Designing a minibinder against the strands of a cupin domain

This site on the (S)-ureidoglycine aminohydrolase cupin domain-containing protein from Pseudomonadota poses a mixed chemical problem. Its strands expose backbone groups that need hydrogen-bond partners, while aromatic and aliphatic side chains lie among charged ones. A binder has to cover the greasy parts without leaving polar groups buried and unpaired.

Target sequence: MISGDPKFRTWNVEEREGGLYAGIWESTPGKWRIVYDEWEFCHIVSGVSVVTEDGGQARTVKAGDSFVLRPGFKGSWEVLETTRKEYVIKL

Starting minibinder, 63 residues: SAKRYLLAIYARDGKLKLEVVDRDDYDKAFKKLIKAEGPKELEFFPFDPDDPDDLLEILKSVQ

This is the structural model for those sequences.
């Protein structure tokens, strides 16, 4: 954990063979490292977060934004305002 | 200041499970635990194992 004391909540709504998961995730403010060996589609329902790749640019994501995190991504996720996201993860 | 651990709370086979996780391992722990069968609520709370009130407060907050 880089900063803060975030609380995390997840509703894992769907699971399919081969490591496919879909659901809803929420976090209160904080910042932590993320390392992806998986593929994840993200849709931000509410809040403000900043996703930063090591050696790269920071991206602010807000309600209505969609993006993908791919295998090989290393960086950080920072929640500035409590963020709720819908996801599809392929492990 | 910042708490060193997270307490993970989730249900498996109709039983409540509690797991202490290093806060630096949140990302890995989340990805491991979402494999729980069925629609599951999975929560992580900042947690200090040396503060007995911390566990009690977390347990009051879950339903």
């Amino acid at each position: 954990m880089i900063s803060g004391d975030p609380k995390f909540r997840t509703w894992n709504v769907e699971e399919r063979e081969g490591g496919l998961y879909a659901g809803i995730w929420e976090s209160t403010p904080g910042k932590w490292r993320i390392v992806y060996d998986e593929w994840e589609f993200c849709h931000i329902v509410s809040g403000v977060s900043v996703v930063t790749e090591d050696g790269g640019q920071a991206r602010t994501v807000k309600a209505g934004d969609s993006f993908v995190l791919r295998p090989g991504f290393k960086g950080s996720w920072e929640v500035l305002e409590t963020t709720r996201k819908e996801y599809v993860i392929k492990l | 200041s910042a708490k060193r651990y997270l307490l993970a709370i989730y249900a498996r086979d109709g039983k409540l499970k509690l797991e202490v996780v290093d806060r630096d391992d949140y990302d890995k722990a989340f990805k491991k635990l979402i494999k729980a069968e069925g629609p599951k609520e999975l929560e992580f709370f900042p947690f200090d194992p040396d503060d007995p009130d911390d566990l009690l407060e977390i347990l009051k907050s879950v339903q």

Every structure and effect here is computed from a modelled interface rather than measured.

At the start, the binder's third strand pairs with the target backbone at Phe8 and Thr10. Its first helix lies against target side chains including Trp25, Trp32 and Tyr21, and its loops reach the target's N-terminus. Each trial adds substitutions to the parent, meaning the best binder so far.

1. The sequence containing K31R, L42E and F45L is predicted to bind far more loosely, and is dropped. In the parent, helix residue Lys31 hydrogen-bonds to the target's Val35 backbone and pairs with its Glu38. On the third strand, Leu42 bonds to the target's Thr10 backbone and Phe45 rests on target Lys7. The variant cannot be placed reliably, so a penalty for putting charge at position 42 is only one possible explanation.

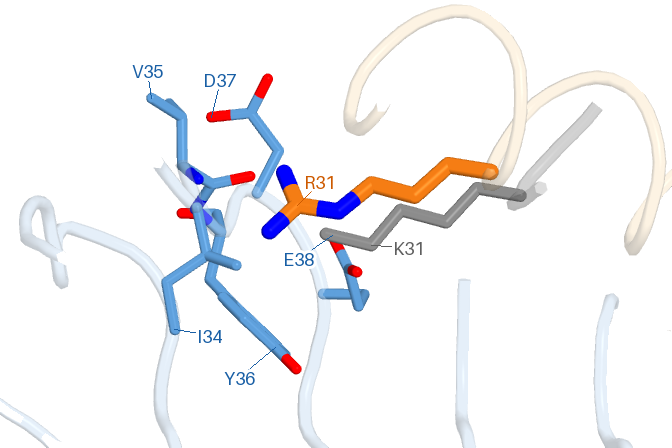
K31R overlaid on the parent's pose near target Val35 and Glu38, with the old side chain gray, the new one orange and target residues blue. These views use one predicted model apiece and draw its polar contacts as dashes; the text follows the consensus of the predictions, so the two can differ.

2. Should the binder carry D24E, I34L and E43Y, its predicted affinity rises, making this the new parent. Loop residue Glu24 keeps the hydrogen bond to the target's Met1 backbone. On the helix, Leu34 trades a backbone hydrogen bond to target Asn12 for packing against target Asn12, Tyr21 and Ile89. Strand residue Tyr43 gives up salt bridges to target Lys7 and Arg9 but still lies against the arginine. Leucine may fit this largely nonpolar patch better, though its effect is not isolated.

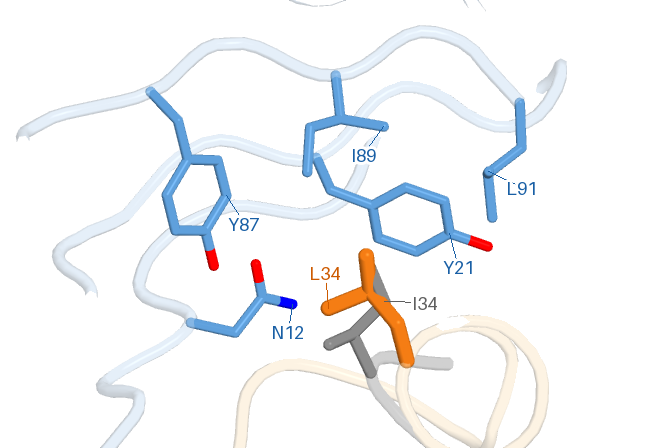
I34L beside target Asn12, Tyr21 and Ile89.

3. The predicted outcome of E24D, Y26F and F44Y is a large loss of binding, with no dependable model of the complex. E24D simply restores the starting residue. The parent's helix residue Tyr26 contacts target Phe8 and Trp32 and hydrogen-bonds to target Trp25, while strand residue Phe44 sits against target Phe8. Removing one hydroxyl could cost a bond, and adding the other could crowd a nonpolar contact.

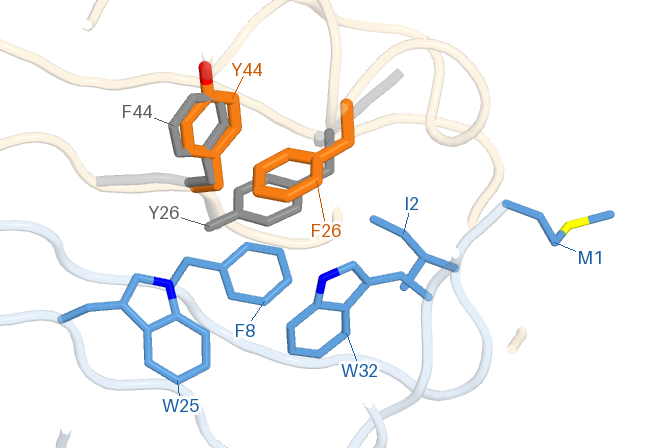
Y26F and F44Y with target Phe8, Trp25 and Trp32.

4. With A36G and F45I, predicted affinity is about maintained, and the parent stays. Helix residue Ala36 only grazes target Glu15, whereas glycine makes a backbone hydrogen bond to target Tyr21. Strand residue Ile45 keeps phenylalanine's contact with target Lys7 but not Arg9, and binder Leu34 leaves target Ile89. These small changes may cancel.

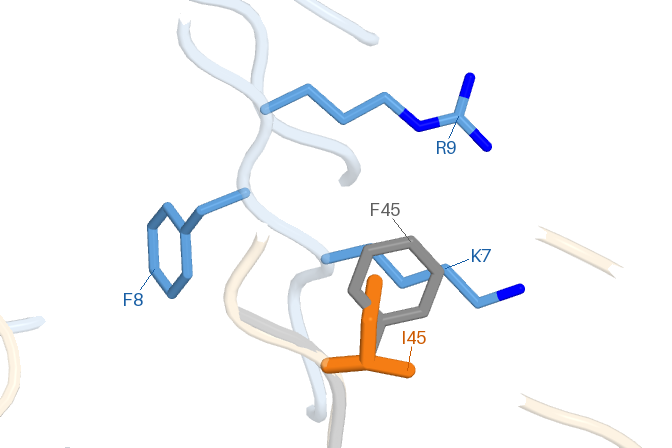
F45I alongside target Lys7, Phe8 and Arg9.

5. K3R, R23H and E24I in the binder are expected to lower affinity sharply. All sit in loops by the target's N-terminus, where the parent's Lys3 backbone bonds to target Asp5, and its Arg23 and Glu24 hold target Met1. No trustworthy arrangement emerges for the variant, perhaps because that grip is disturbed.

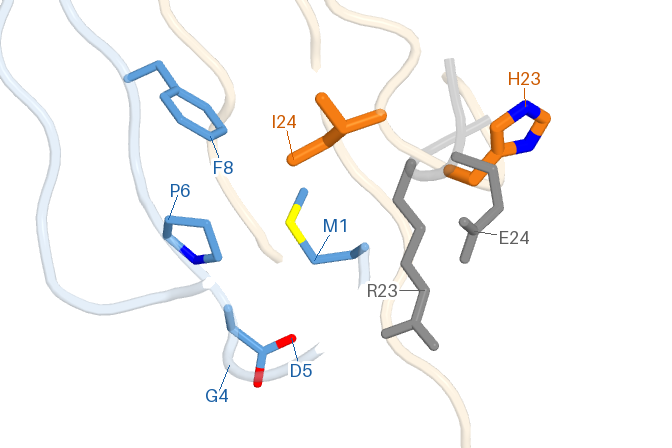
R23H and E24I overlaid on the parent's pose near target Met1, Gly4 and Asp5.

6. The R23I, F30T and K31V variant's modelled binding falls far below the parent's. The binder shifts, and Ile23 touches target Ile2 and Trp32 as well as Met1. On the helix, Phe30 covers target Thr10 and Trp25, but threonine hardly reaches Thr10. Val31 meets target Tyr21 and Leu91 in place of lysine's polar bonds to target Val35 and Glu38. The added greasy contacts apparently cannot repay what the shorter helix side chains give up.

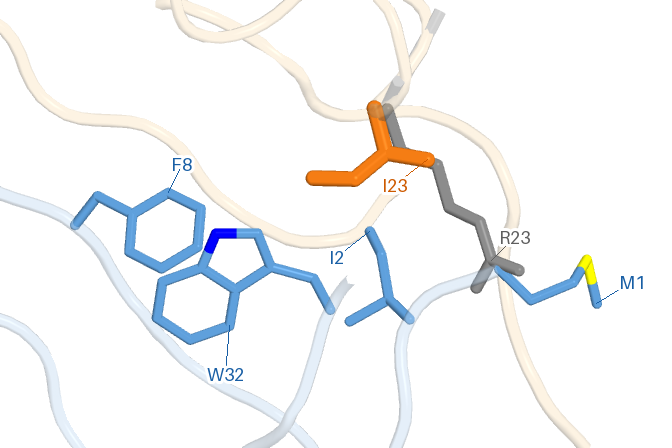
R23I near target Met1, Ile2 and Trp32, with the old binder overlaid on the new pose.

7. The sequence containing R23K, D27R and L34P is predicted to bind much more loosely, and has no well-defined placement. In the parent, Arg23 touches target Met1, helix residue Asp27 contacts target Ile34 and bonds to the target's Val35 backbone, and Leu34 covers the patch around target Tyr21. Arginine is a poor stand-in for a short hydrogen-bond acceptor, and proline can distort a helix, so either could be responsible.

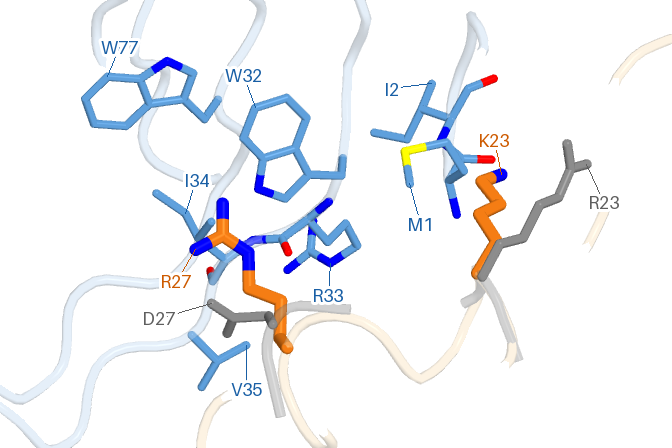
D27R and R23K overlaid on the parent's pose near target Met1, Ile34 and Val35.

8. Should the binder carry E41F and P46S, its computed affinity falls steeply. Both lie on the third strand. Glu41 rests against target Trp11, which the bulkier phenylalanine only brushes. Pro46 nestles against target Asp5, Pro6 and Lys7, while serine offers just a hydrogen bond to Asp5. The binder's loops also lose contacts with target Met1 and Asp5, suggesting that the rigid proline helps seat this end.

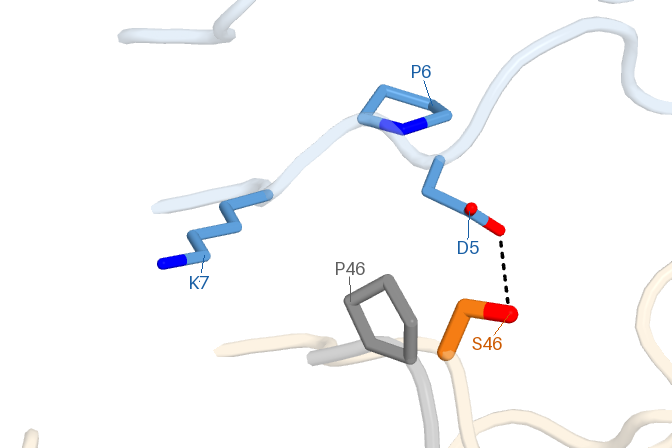
P46S next to target Asp5, Pro6 and Lys7.

9. The predicted outcome of A2S, R23P and F30R is a loss of binding. Loop residue Ser2 loses alanine's faint contact with target Gly4 and Asp5, and Pro23 lies on target Ile2 instead of Met1. Arg30 still covers target Trp25 and now hydrogen-bonds to target Thr10, so its long side chain may partly replace the ring. The cost could lie in the loops, where binder Lys3 and Glu24 lose their hydrogen bonds.

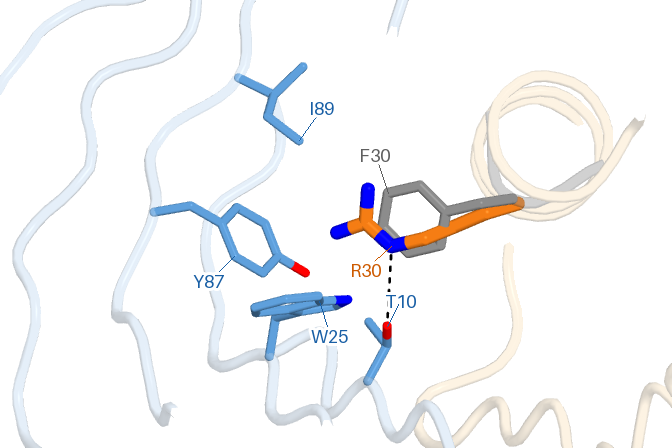
F30R with target Thr10, Trp25 and Ile89.

10. With A2M and L33I, predicted affinity improves, and both are carried forward. Met2 skims target Gly4 and Asp5 just as alanine does, and helix position 33 has no lasting target contact either way, so direct contacts do not explain the gain. The helix may settle differently: binder Arg12 gains a salt bridge to target Glu15, and the backbones of binder Leu34 and Pro39 bond to target Tyr21 and Asn12, respectively. Binder Phe30 and Leu34 lose some packing in exchange.

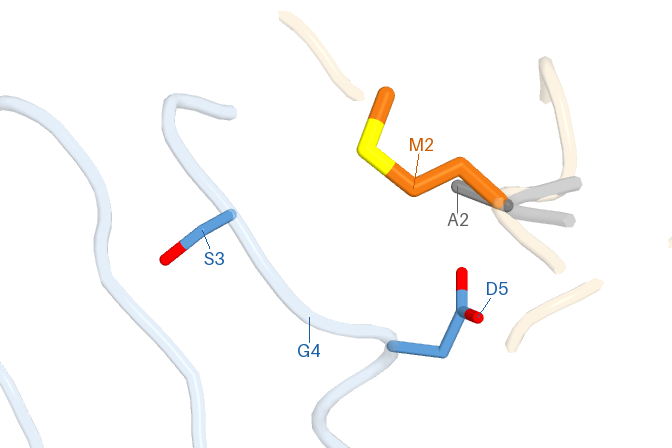
A2M beside target Ser3, Gly4 and Asp5.

11. R4K, R23A and G38S, all in binder loops, are expected to lower affinity. Position 4 has no consistent target contact, and Ser38 adds a hydrogen bond to target Glu15. In this parent, Arg23 lies on target Met1, bonds to the target's Gly4 backbone and pairs with its Asp5, whereas alanine only touches target Ile2. Binder Asp27 and Lys31 also lose their bonds to target Val35. Removing the arginine seems the likeliest cause.

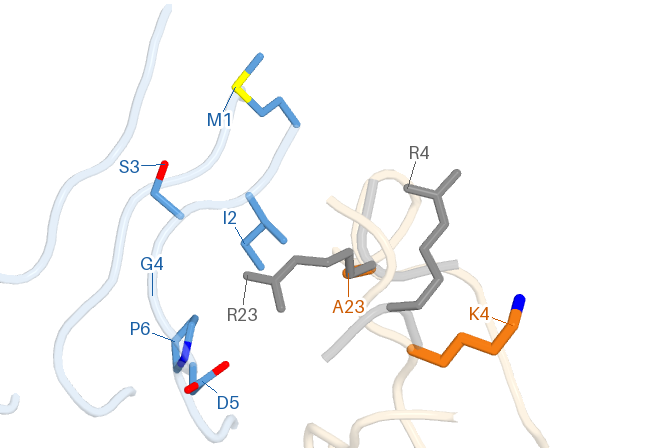
R23A and R4K near the target segment from Met1 to Pro6.

12. The M2F, Y26I and F30I variant greatly underperforms the parent in predicted binding, and its position on the target is unresolved. The parent's Met2 is peripheral, but its Tyr26 engages target Phe8, Trp25 and Trp32, and its Phe30 covers target Thr10. Isoleucine keeps the hydrophobicity, yet probably lacks the reach and flat face these spots favor.

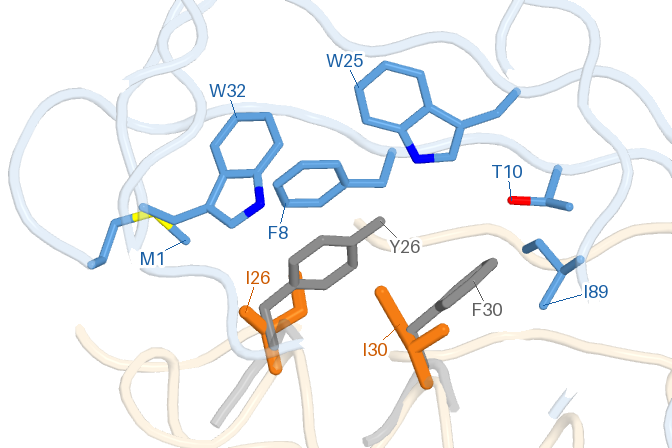
Y26I and F30I overlaid on the parent's pose near target Phe8, Thr10, Trp25 and Trp32.

13. The sequence containing R12E, R23M and K35L is modelled as binding far more loosely, with no convincing complex. R12E, on the first strand, turns the partner of target Glu15 into a like charge, and methionine cannot keep Arg23's salt bridge to target Asp5. Helix residue Lys35 only grazes target Tyr21 and Leu91, so the lost charge pairs are the stronger suspects.

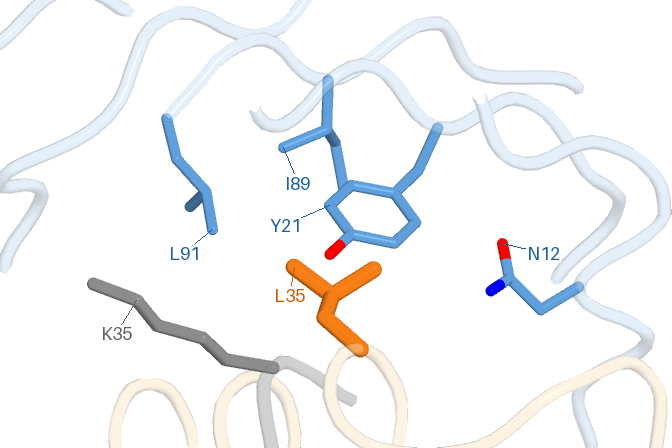
K35L near target Tyr21, Ile89 and Leu91.

14. Should the binder carry R4K, Y5K and G38S, its predicted affinity rises, and this becomes the parent. Neither loop position 4 nor strand position 5 holds the target before or after. Ser38 turns glycine's glancing contact with target Glu15 into a hydrogen bond. Binder Arg23 adds backbone pairing with target Met1, and binder Phe30 reaches target Ile89. Trial 11 shares R4K and G38S, so the difference lies in keeping Arg23, adding Y5K, or both.

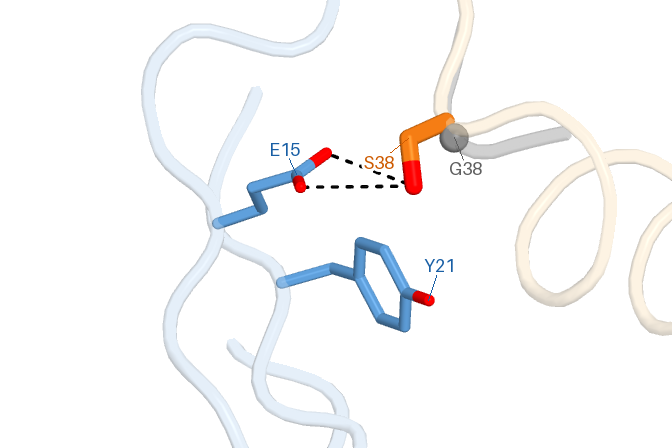
G38S with target Glu15 and Tyr21.

15. The computed outcome of Y26H, F30Y and E41N is a large loss of binding, without a reliable bound structure. Histidine may be too short to copy Tyr26's bond to target Trp25. Tyr30 brings a hydroxyl to a ring lying against target Thr10 and Ile89, and Asn41 shortens the side chain resting on target Trp11. Their effects cannot be separated.

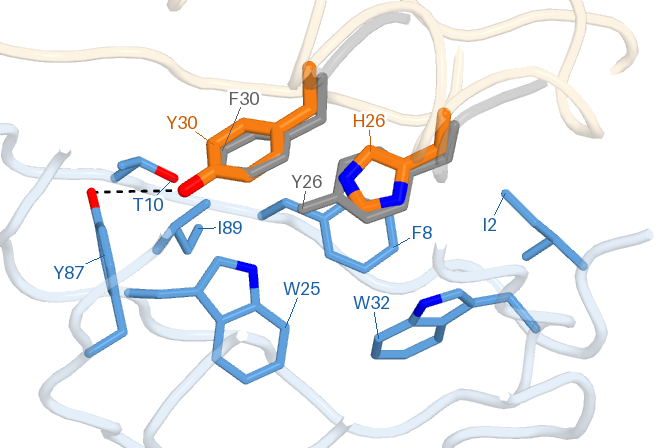
Y26H and F30Y among target Phe8, Thr10, Trp25, Trp32 and Ile89.

16. With E24P, L34I and F44L, predicted affinity worsens greatly. Binder Ile34 still touches target Tyr21 but loses the backbone hydrogen bond to it, while Leu44 keeps both strand pairing and packing with target Phe8. Pro24 brushes target Ile2 rather than Met1, and neighboring binder Arg23 lets go of Met1. Proline may be reshaping that loop at a cost that new helix contacts with target Pro6 and Phe8 do not cover.

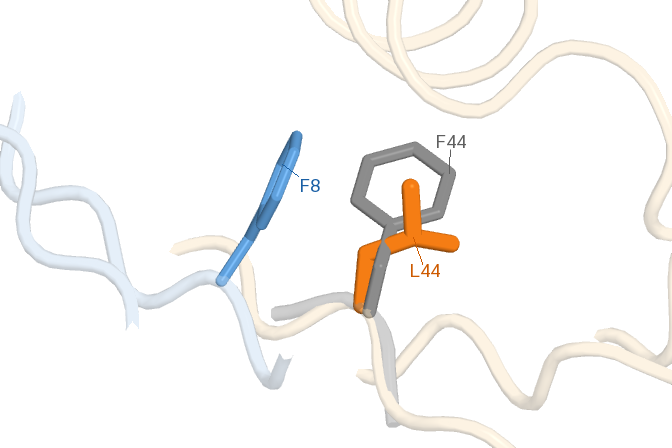
F44L against target Phe8.

17. K31V and F44L in the binder are expected to lower affinity, so the parent stays. Val31 keeps contact with target Leu91 but cannot make lysine's hydrogen bond to target Val35 or its salt bridge to target Glu38. Leu44 again preserves the contacts with target Phe8, while binder Arg23 loses its backbone pairing with target Met1. The missing amine is a plausible cause, although the missing ring may contribute.

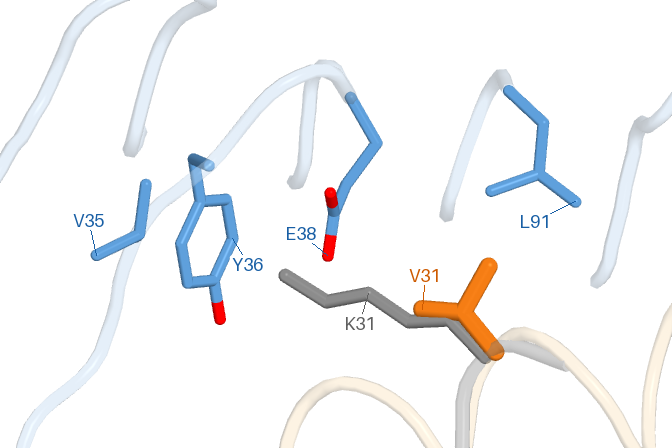
K31V near target Val35, Glu38 and Leu91.

The best design is the one from trial 14, which is predicted to bind far better than the start and has a confidently modelled interface. It carries A2M, R4K, Y5K, D24E, L33I, I34L, G38S and E43Y.

Final sequence: SMKKKLLAIYARDGKLKLEVVDREDYDKAFKKILKAESPKELYFFPFDPDDPDDLLEILKSVQ

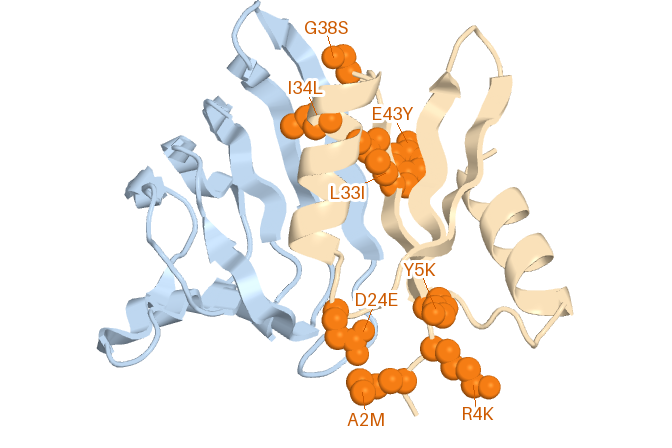
The whole final complex, with the target pale blue, the binder pale orange and side chains that differ from the start as orange spheres.

Because every trial combines substitutions, the preferences of single positions are inferences. The predictions favor a binder whose backbone at positions 40, 42 and 44 pairs with target Asn12, Thr10 and Phe8, with Phe44 and Pro46 supplying packing. Position 43 can do without its salt bridges, and position 45 appears to accept isoleucine.

On the helix, they favor tyrosine at 26 for both its ring and its bond to target Trp25, aspartate at 27 for the target's Val35 backbone, and phenylalanine at 30. Position 31 suits a lysine reaching target Val35 and Glu38, and 34 a leucine against target Tyr21. In the loops, they favor arginine at 23 to hold target Met1, Gly4 and Asp5, and accommodate a small hydrogen-bond donor at 38 for target Glu15.

The predictions disfavor designs that replace Arg23, alter the rings at 26, 30 or 44, put proline at 23, 24 or 34, reverse the charge at 12 or 27, or trade Lys31's polar bonds for hydrophobic contact alone.